Student: The target is a STAS domain-containing protein from Planctomycetota: MPLEEWSEDITIASVGDEPAFSEDMANLLQKLDERGDGCPDVVLDLAAVSYLNSSNIAQMLRLRKRLNTAGRQMRICSVEDQVWGVLMITGLDKIFEFTDDVSTALASLQLSA

The starting design is a 73-residue minibinder: SPVLERLERQLRMAKRFKAEFQARAAALEAAGADPDMARILEWLVRYSKRKIRELRREIRYARRNGGRPMPAN

Here is the predicted structure of the unmutated complex.
């Protein structure tokens, strides 16, 4: 699973379609738990994701909760049109914060600090 | 009609996700676990109910109007 520690405080997680999506998200959550006190902000990059199912959505909500509990922020980026349709139908477009790409997400996180 | 086919797919999707969110919220409540997650899931259920009503209106309109979409407000 491609994790990039962009800084001490920001990790970029690039996830793929199923079957990898479920493993990538589980591994991300495990690695965040292993960091203990050093939980970073997370940019979730969906560039390689072409579809979301209800299990994927539940994992995204778990990630959101984990970061909220740690007082950290989350951004989702690189969302393709087909995936965006799922987000709008389910109301998740109102739950998460989105940017067009990773660079914009990083800038958004730095301005919020 | 392409419009009706799209709207009917969206309606089926909204119904599926509503049912899944309801089931997950019920499981958390039964376990006495994670009240914040249950609350978010219940919000998503309410959103899905509104979306289903909207899609049903759009489908009825399209059926009465030769498969044309409902005008934006």
């Amino acid at each position: 699973m491609p994790l990039e520690e962009w800084s001490e405080d920001i990790t970029i997680a690039s996830v793929g379609d199923e079957p990898a999506f479920s493993e990538d998200m589980a591994n991300l959550l495990q690695k965040l738990d292993e960091r203990g006190d050093g939980c970073p902000d997370v940019v979730l990059d969906l560039a390689a994701v072409s579809y979301l199912n209800s299990s994927n959505i539940a994992q995204m909500l778990r990630l959101r909760k984990r970061l909220n509990t740690a007082g950290r922020q989350m951004r989702i980026c690189s969302v393709e049109d087909q995936v965006w349709g799922v987000l709008m139908i389910t109301g998740l477009d109102k739950i998460f914060e989105f940017t067009d790409d990773v660079s914009t997400a990083l800038a958004s996180l730095q301005l919020s600090a | 009609s392409p419009v009706l086919e799209r709207l009917e797919r969206q309606l089926r999707m909204a119904k599926r996700f509503k049912a899944e969110f309801q089931a997950r919220a019920a499981a958390l409540e039964a376990a006495g676990a994670d009240p914040d997650m249950a609350r978010i899931l219940e919000w998503l259920v309410r959103y899905s109910k509104r979306k289903i009503r909207e899609l049903r209106r759009e489908i009825r309109y399209a059926r009465r109007n030769g498969g044309r979409p409902m005008p934006a407000n």

How does it sit?

Tutor: Two binder helices lie against a mostly helical patch. On the first, Phe17 and Phe21 meet the target's Ile57 and Thr90, while Met13 rests on its Val86 and Ile89. On the second, Met37, Ile40, Trp43 and Leu44 cover the target's Leu61, Leu92 and Ile95. All these structures and binding effects are computed, and would need confirming by experiment.

Student: The first variant changes Ile40 to Thr and Leu44 to Phe, where the old residues touch target Leu61 and Leu92 respectively. In which direction does the pair push binding?

Tutor: Nowhere; predicted binding stays put, so the start remains our working design. Thr40 still meets Leu61, and Phe44 spreads across target Leu61, Thr90, Gly91, Leu92 and Ile95. Binder Trp43 loses Ile95, however, so the ring may simply trade one contact for another.

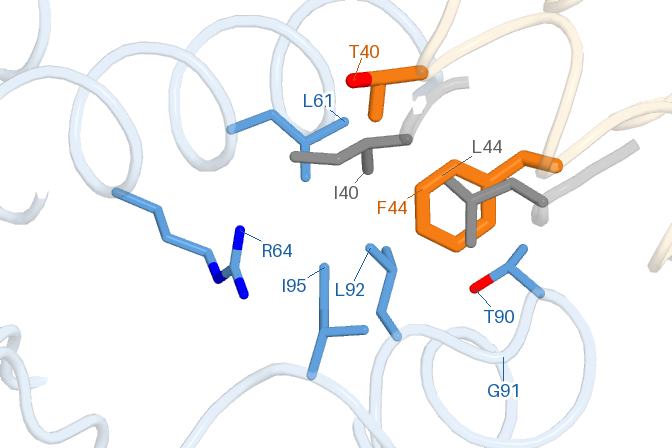
Ile40 to Thr and Leu44 to Phe, old side chains gray and new orange, with target residues including Leu61, Leu92 and Ile95 in blue. Here and below, any dashes link polar atoms that lie close in one sampled model; some don't hold up in repeat predictions, and the text doesn't count them.

Student: Arg24, on the first helix, lies against target Ala58. Should Arg24 to Met be considered a gain-of-binding variant?

Tutor: Yes, the predicted gain is large, and this becomes the working design. Met24 only grazes target Ser54, Ser55 and Ala58, so contacts alone don't explain it. Perhaps removing a positive charge near the target's Arg62 relieves repulsion.

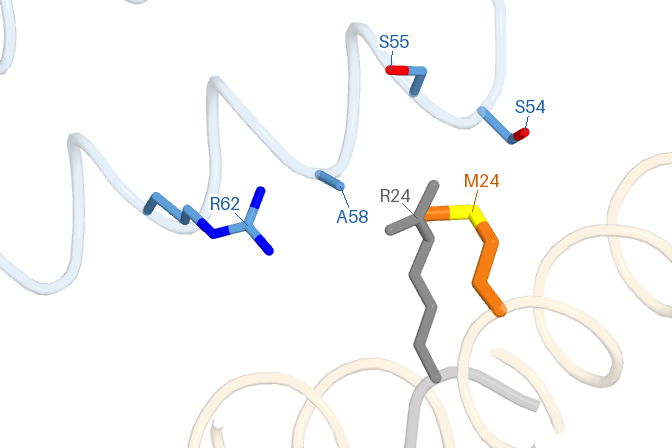
Arg24 to Met beside target Ser54, Ser55, Ala58 and Arg62.

Student: On the second helix, Met37 now touches target Ala58 and Arg62, while Leu44 brushes Ile57, Leu61, Thr90 and Leu92. Tell me plainly whether Met37 to Phe with Leu44 to Tyr helps or harms binding.

Tutor: Neither, really, by prediction, so neither is kept. Phe37 retains the same partners, and Tyr44 meets target Leu61 and Leu92 and hydrogen-bonds to the Thr90 backbone. Binder Phe21 and Tyr47 lose Thr90, which may offset that.

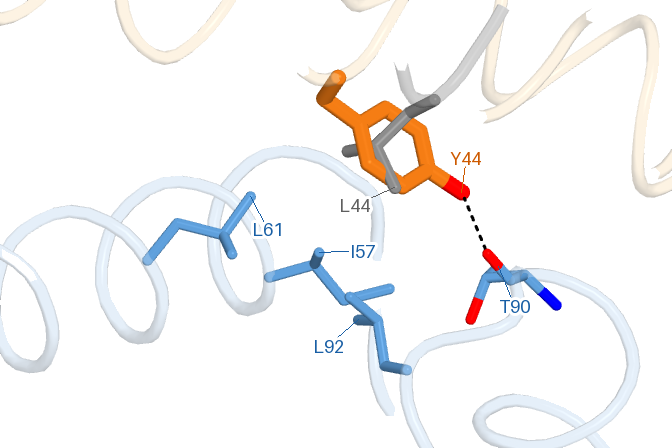
Leu44 to Tyr among target Ile57, Leu61, Thr90 and Leu92.

Student: Tyr47, further along that helix, covers target Thr90, Gly91 and Lys94. Is Tyr47 to Asn harmful or helpful?

Tutor: Neither, apparently; computed binding is similar, and tyrosine stays. Asn47 gives up the ring's packing but hydrogen-bonds to the target's Thr90 backbone, possibly an even exchange.

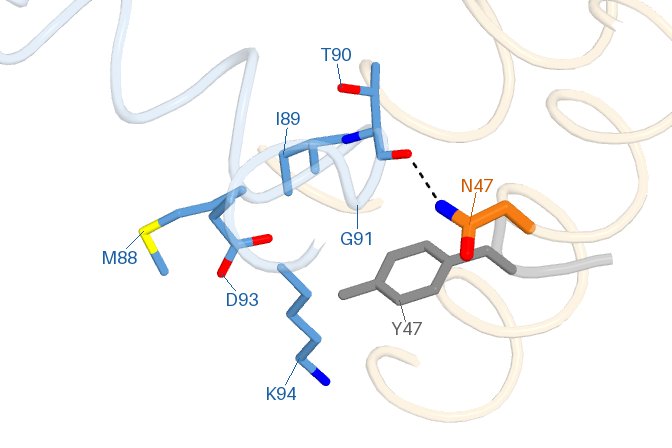
Tyr47 to Asn near target Thr90, Gly91 and Lys94.

Student: Phe17, on the first helix, contacts target Asn53, Ser54, Ile57, Val86 and Thr90. Which way does Phe17 to Gln push binding?

Tutor: Downward, in the prediction, so Phe17 stays. Gln17 holds only Thr90. A flexible polar side chain probably cannot bridge the two target helices as the broad, nonpolar ring does.

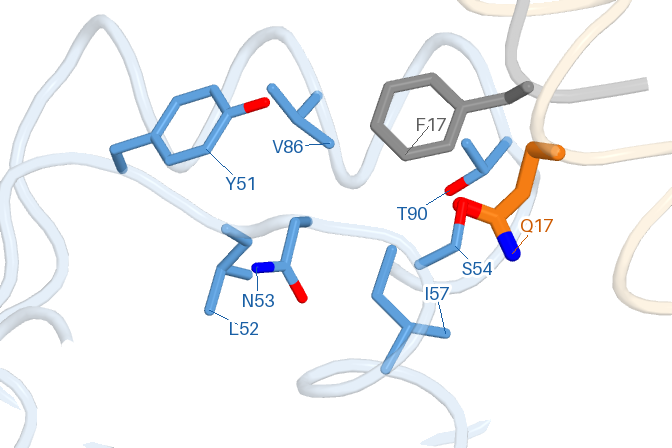
Phe17 to Gln with target Asn53, Ser54, Ile57, Val86 and Thr90.

Student: Gln10, earlier in that helix, rests on target Ile89. Does Gln10 to Arg count as a gain of binding?

Tutor: No, it is predicted to be neutral and isn't adopted. Arg10 also rests on Ile89, presumably because either side chain can offer it a short stretch of hydrocarbon.

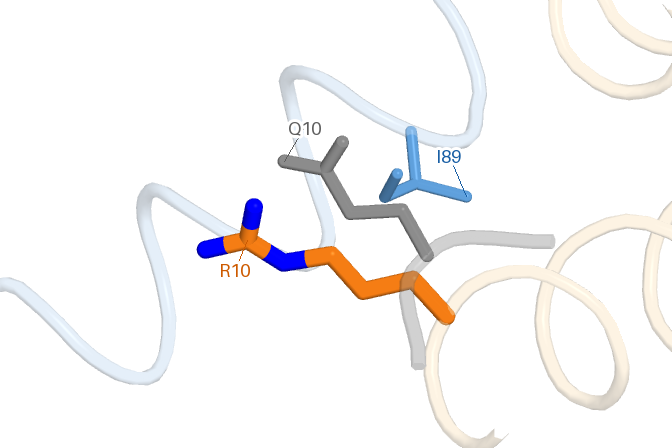
Gln10 to Arg beside target Ile89.

Student: Binder Phe21 touches target Ser54, Ile57 and Thr90, and binder Met37 touches Ala58 and Arg62. Plainly, does Phe21 to Thr with Met37 to Leu help or harm?

Tutor: It harms predicted binding greatly, and the pair is dropped. Thr21 has no lasting contact, Leu37 only skims target Leu61 and Arg62, and binder Phe17 loses Asn53. The missing ring is a plausible cause, though this variant cannot separate the mutations.

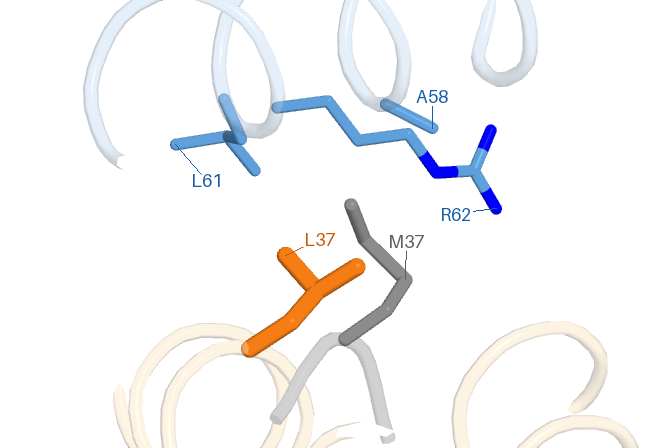
Met37 to Leu, one of the paired mutations, near target Ala58, Leu61 and Arg62.

Student: Binder Met24 lightly touches target Ser54, Ser55 and Ala58. Is Met24 to Ser harmful or helpful?

Tutor: Harmful, as modelled, so methionine remains. Ser24 makes no stable contact. Since serine is also uncharged, methionine's length and nonpolar surface seem to contribute something beyond the removal of arginine's charge.

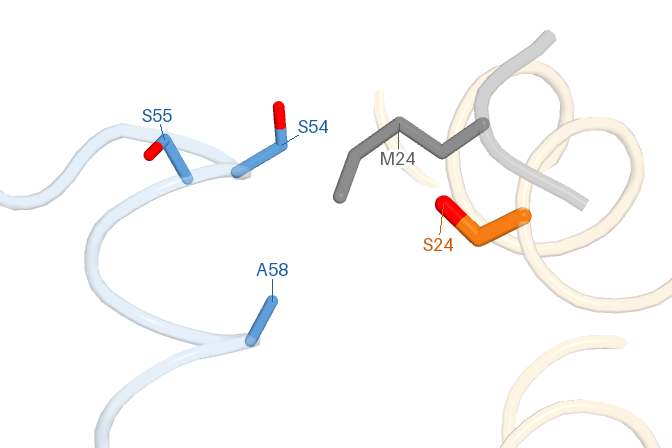
Met24 to Ser opposite target Ser54, Ser55 and Ala58.

Student: Glu20, on the first helix, leans on target Ser54, and Tyr47 covers target Thr90, Gly91 and Lys94. Where do Glu20 to Tyr and Tyr47 to Lys together send binding?

Tutor: Sharply downward in the prediction, and both are discarded. The binder can't be placed reliably, so there are no new contacts to interpret. Lysine might repel target Lys94, or tyrosine might crowd Ser54, but neither can be singled out.

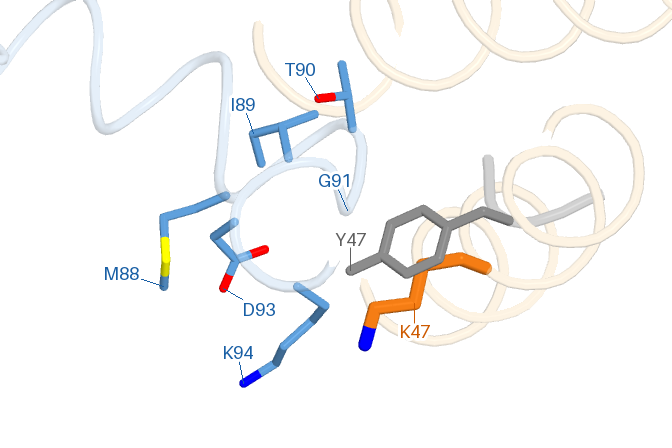
Tyr47 to Lys with target Thr90, Gly91, Asp93 and Lys94.

Student: Back to binder Phe21, against target Ser54, Ile57 and Thr90. Is Phe21 to Asp a gain-of-binding variant?

Tutor: No, it loses a great deal of predicted binding and is rejected. No dependable bound arrangement emerges. Burying a short carboxylate beside Ile57 would probably strip away its water without supplying a charged partner.

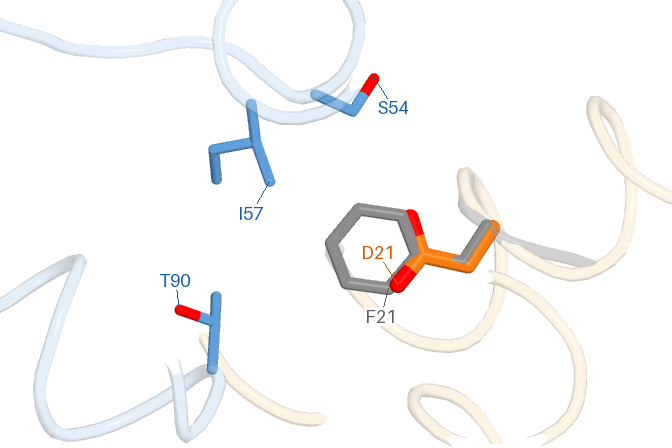
Phe21 to Asp, overlaid on the earlier design's pose, with target Ser54, Ile57 and Thr90.

Student: And Phe21 to Glu, replacing the same contacts with a longer acid? Tell me whether that helps or harms.

Tutor: It harms, again by a large predicted margin, so Phe21 stays. The placement is again uncertain. An extra carbon apparently does little to make a charge suit this patch.

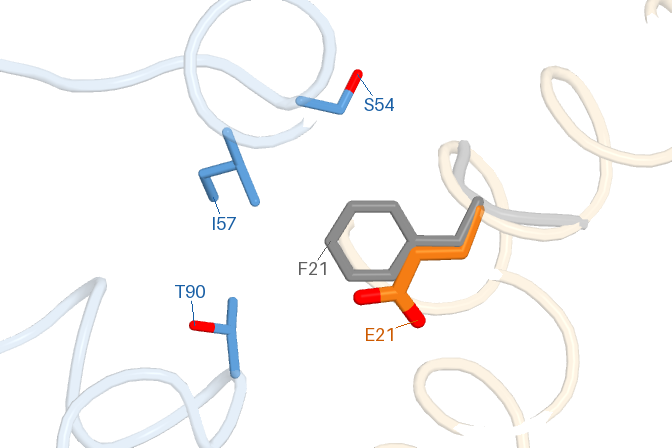
Phe21 to Glu, overlaid on the earlier design's pose, with target Ser54, Ile57 and Thr90.

Student: Binder Glu20 sits against target Ser54. Is Glu20 to Gln harmful or helpful?

Tutor: Neither, going by the prediction, and the working design is unchanged. Gln20 keeps Ser54, and binder Met24 settles against target Ala58. The negative charge appears dispensable here.

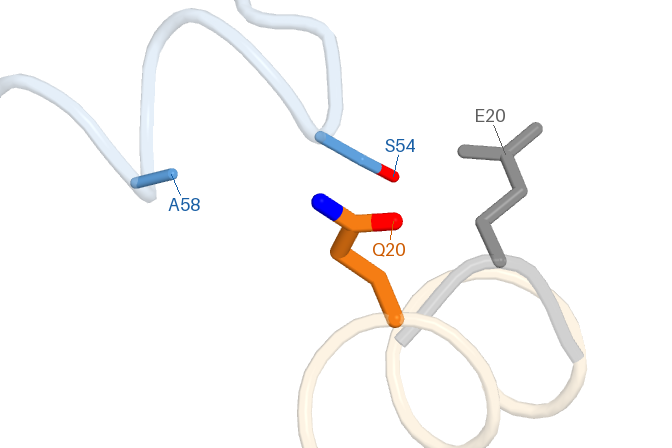
Glu20 to Gln near target Ser54 and Ala58.

Student: Now Phe21 to Thr comes alone, replacing the ring against target Ser54, Ile57 and Thr90. In which direction does binding move?

Tutor: Far downward, as computed, so it isn't kept. Thr21 scarcely reaches Ser54. Even an uncharged replacement loses, suggesting that this site needs nonpolar bulk. This mutation could by itself account for the loss when it is paired with Met37 to Leu.

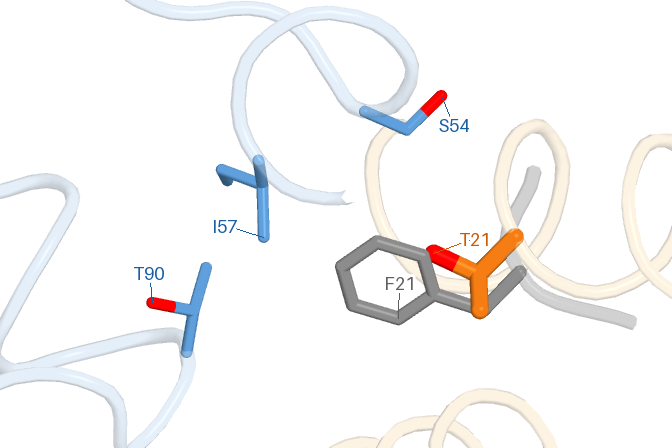
Phe21 to Thr facing target Ser54, Ile57 and Thr90.

Student: Binder Phe17 spans target Asn53, Ser54, Ile57, Val86 and Thr90. Should Phe17 to Asn be considered a gain?

Tutor: No, predicted binding falls steeply, and Phe17 is retained. The complex has no trustworthy arrangement. Asparagine is polar like glutamine but shorter, so it likely fills even less of the ring's space.

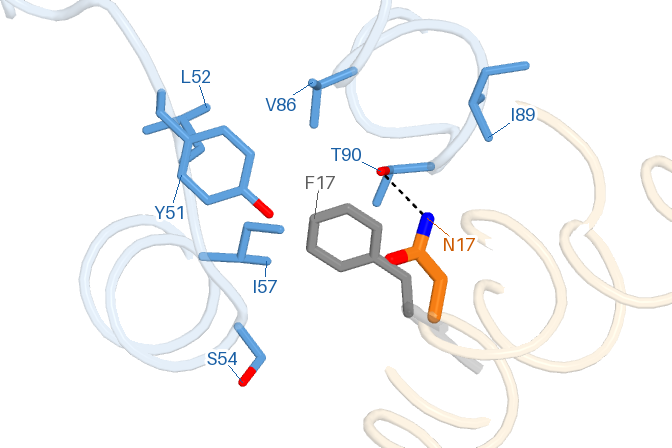
Phe17 to Asn amid target Ser54, Ile57, Val86 and Thr90.

Student: The binder's Lys51, on the second helix, lies along target Ile89. Put plainly, does Lys51 to Arg help or harm?

Tutor: Neither, really; expected binding is about the same, and lysine stays. Arg51 touches Ile89 more lightly, but swapping one long, positive side chain for another seems to matter little.

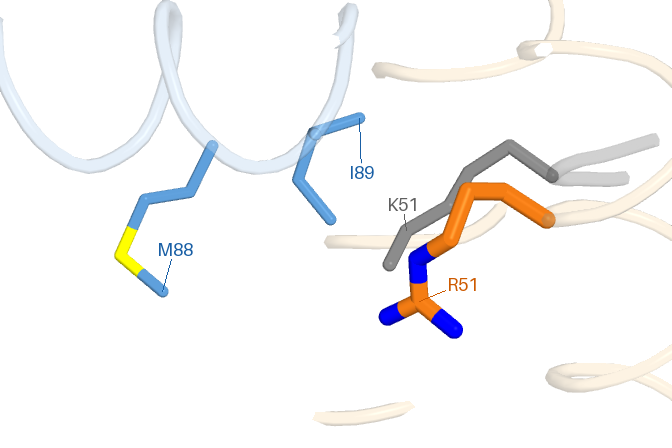
Lys51 to Arg beside target Met88 and Ile89.

Student: Binder Met37 contacts target Ala58 and Arg62. Is Met37 to Leu, on its own, harmful or helpful?

Tutor: Helpful, the prediction says, and it joins Met24 in the working design. Leu37 nestles against target Leu61 and Arg62, while Met24 gains firmer contact with Ala58. The compact, branched side chain may fit this helix face better. Its earlier pairing with Phe21 to Thr shows how a combination can hide a useful mutation.

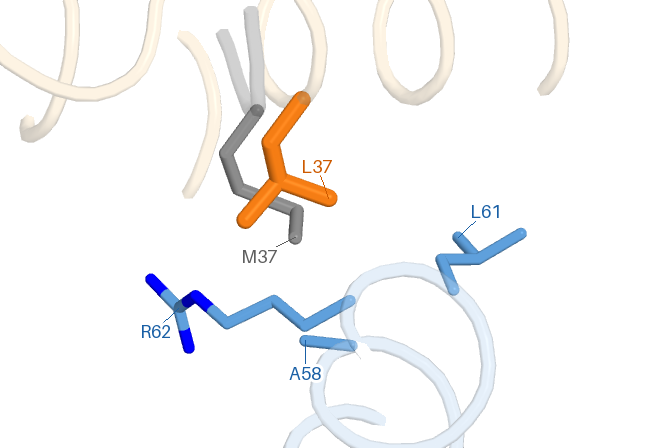
Met37 to Leu with target Ala58, Leu61 and Arg62.

Student: Binder Glu20 now both touches and hydrogen-bonds to target Ser54. Which way does Glu20 to Leu push binding?

Tutor: Nowhere much, as modelled, so Glu20 remains. Leu20 meets target Ser54 and Ile57 but cannot make that hydrogen bond. Elsewhere, binder Phe21 gains Leu92 while binder Leu37 loses Leu61 and Arg62, so the shifts may cancel.

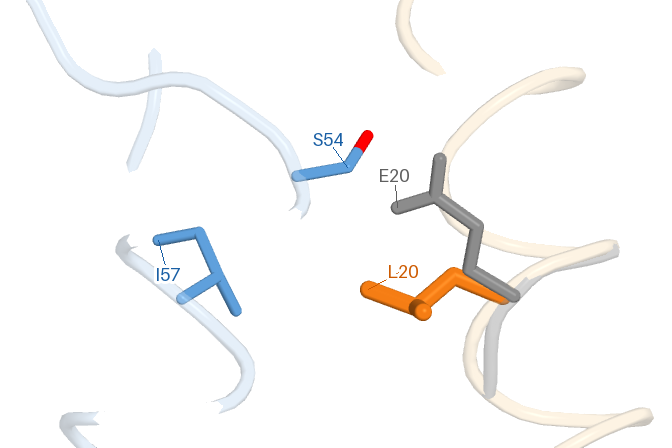
Glu20 to Leu near target Ser54 and Ile57, with the old binder overlaid on the new pose.

Student: On the second helix, Leu44 touches target Leu92, while Ser48 has no consistent partner. Is Leu44 to Ser with Ser48 to Leu a gain-of-binding variant?

Tutor: Yes, a large predicted gain, and both enter the working design. Ser44 hydrogen-bonds to the target's Thr90 backbone, and Leu48 presses against Thr90. Binder Phe21 also gains Leu92, and Tyr47 gains Ile89. Moving the bulk one helical turn along may seat the helix better. Neither mutation earns the credit alone, especially as the Tyr44 variant bonds to that backbone without improving.

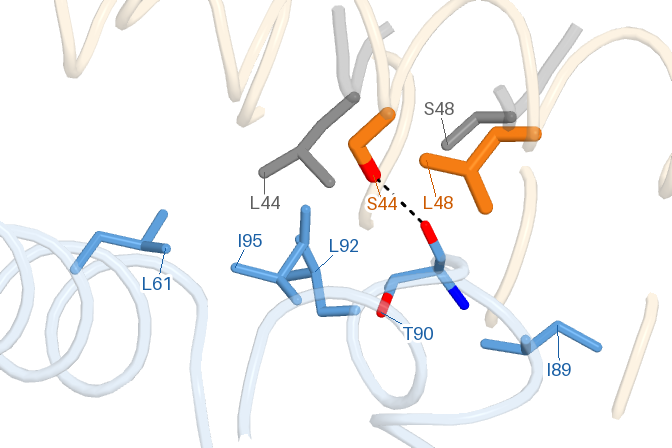
Leu44 to Ser and Ser48 to Leu around target Ile89, Thr90 and Leu92.

Student: Binder Leu37 now rests on target Ala58, Leu61 and Arg62. Is Leu37 to Tyr harmful or helpful?

Tutor: Harmful, apparently; predicted binding drops, and leucine stays. Tyr37 keeps Ala58 and Leu61 but loses Arg62. Binder Asp34 also loses its salt bridge to Arg62, and Asp36 its packing against target Lys65. The larger ring may disturb those neighbours.

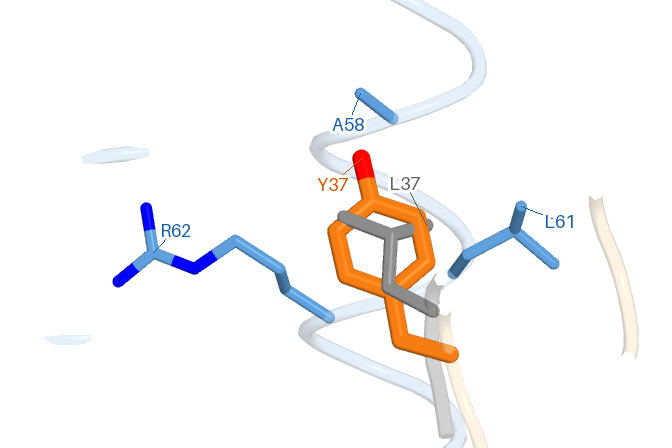
Leu37 to Tyr beside target Ala58, Leu61 and Arg62.

Student: Which design comes out best overall?

Tutor: The one carrying Arg24 to Met, Met37 to Leu, Leu44 to Ser and Ser48 to Leu: SPVLERLERQLRMAKRFKAEFQAMAAALEAAGADPDLARILEWSVRYLKRKIRELRREIRYARRNGGRPMPAN

It is predicted to bind far better than the start, with a confidently modelled interface.

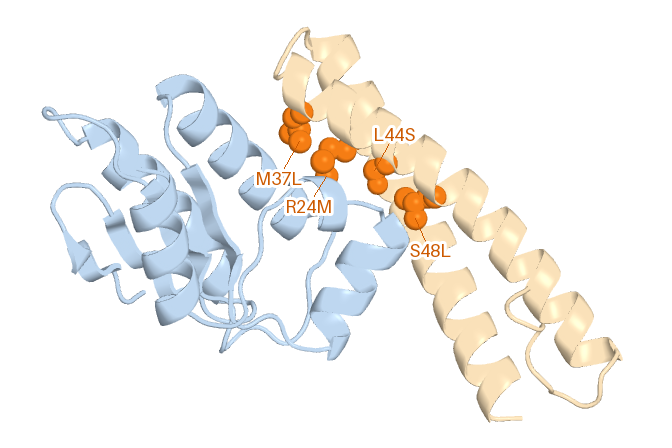
The whole final complex, target pale blue and binder pale orange, with side chains that differ from the start as orange spheres.

Student: So what does this target want from a binder?

Tutor: The predictions favor large nonpolar rings at binder positions 17 and 21, covering the target's Ile57 and Thr90. Around them, they favor methionine at 24, near target Ala58, and leucine at 37, against Leu61 and Arg62. They also favor small, hydrogen-bonding Ser44 together with nonpolar Leu48, both engaging target Thr90. Binder Asp34 and Asp36 form modelled salt bridges with target Arg62 and Lys65, though no variant tests them directly.

Binder positions 10, 20, 47 and 51 tolerate the single substitutions tried, without a predicted gain. The changes to avoid are smaller polar residues at 17 or 21, acids at 21, arginine or serine at 24, tyrosine at 37, and Tyr20 combined with Lys47.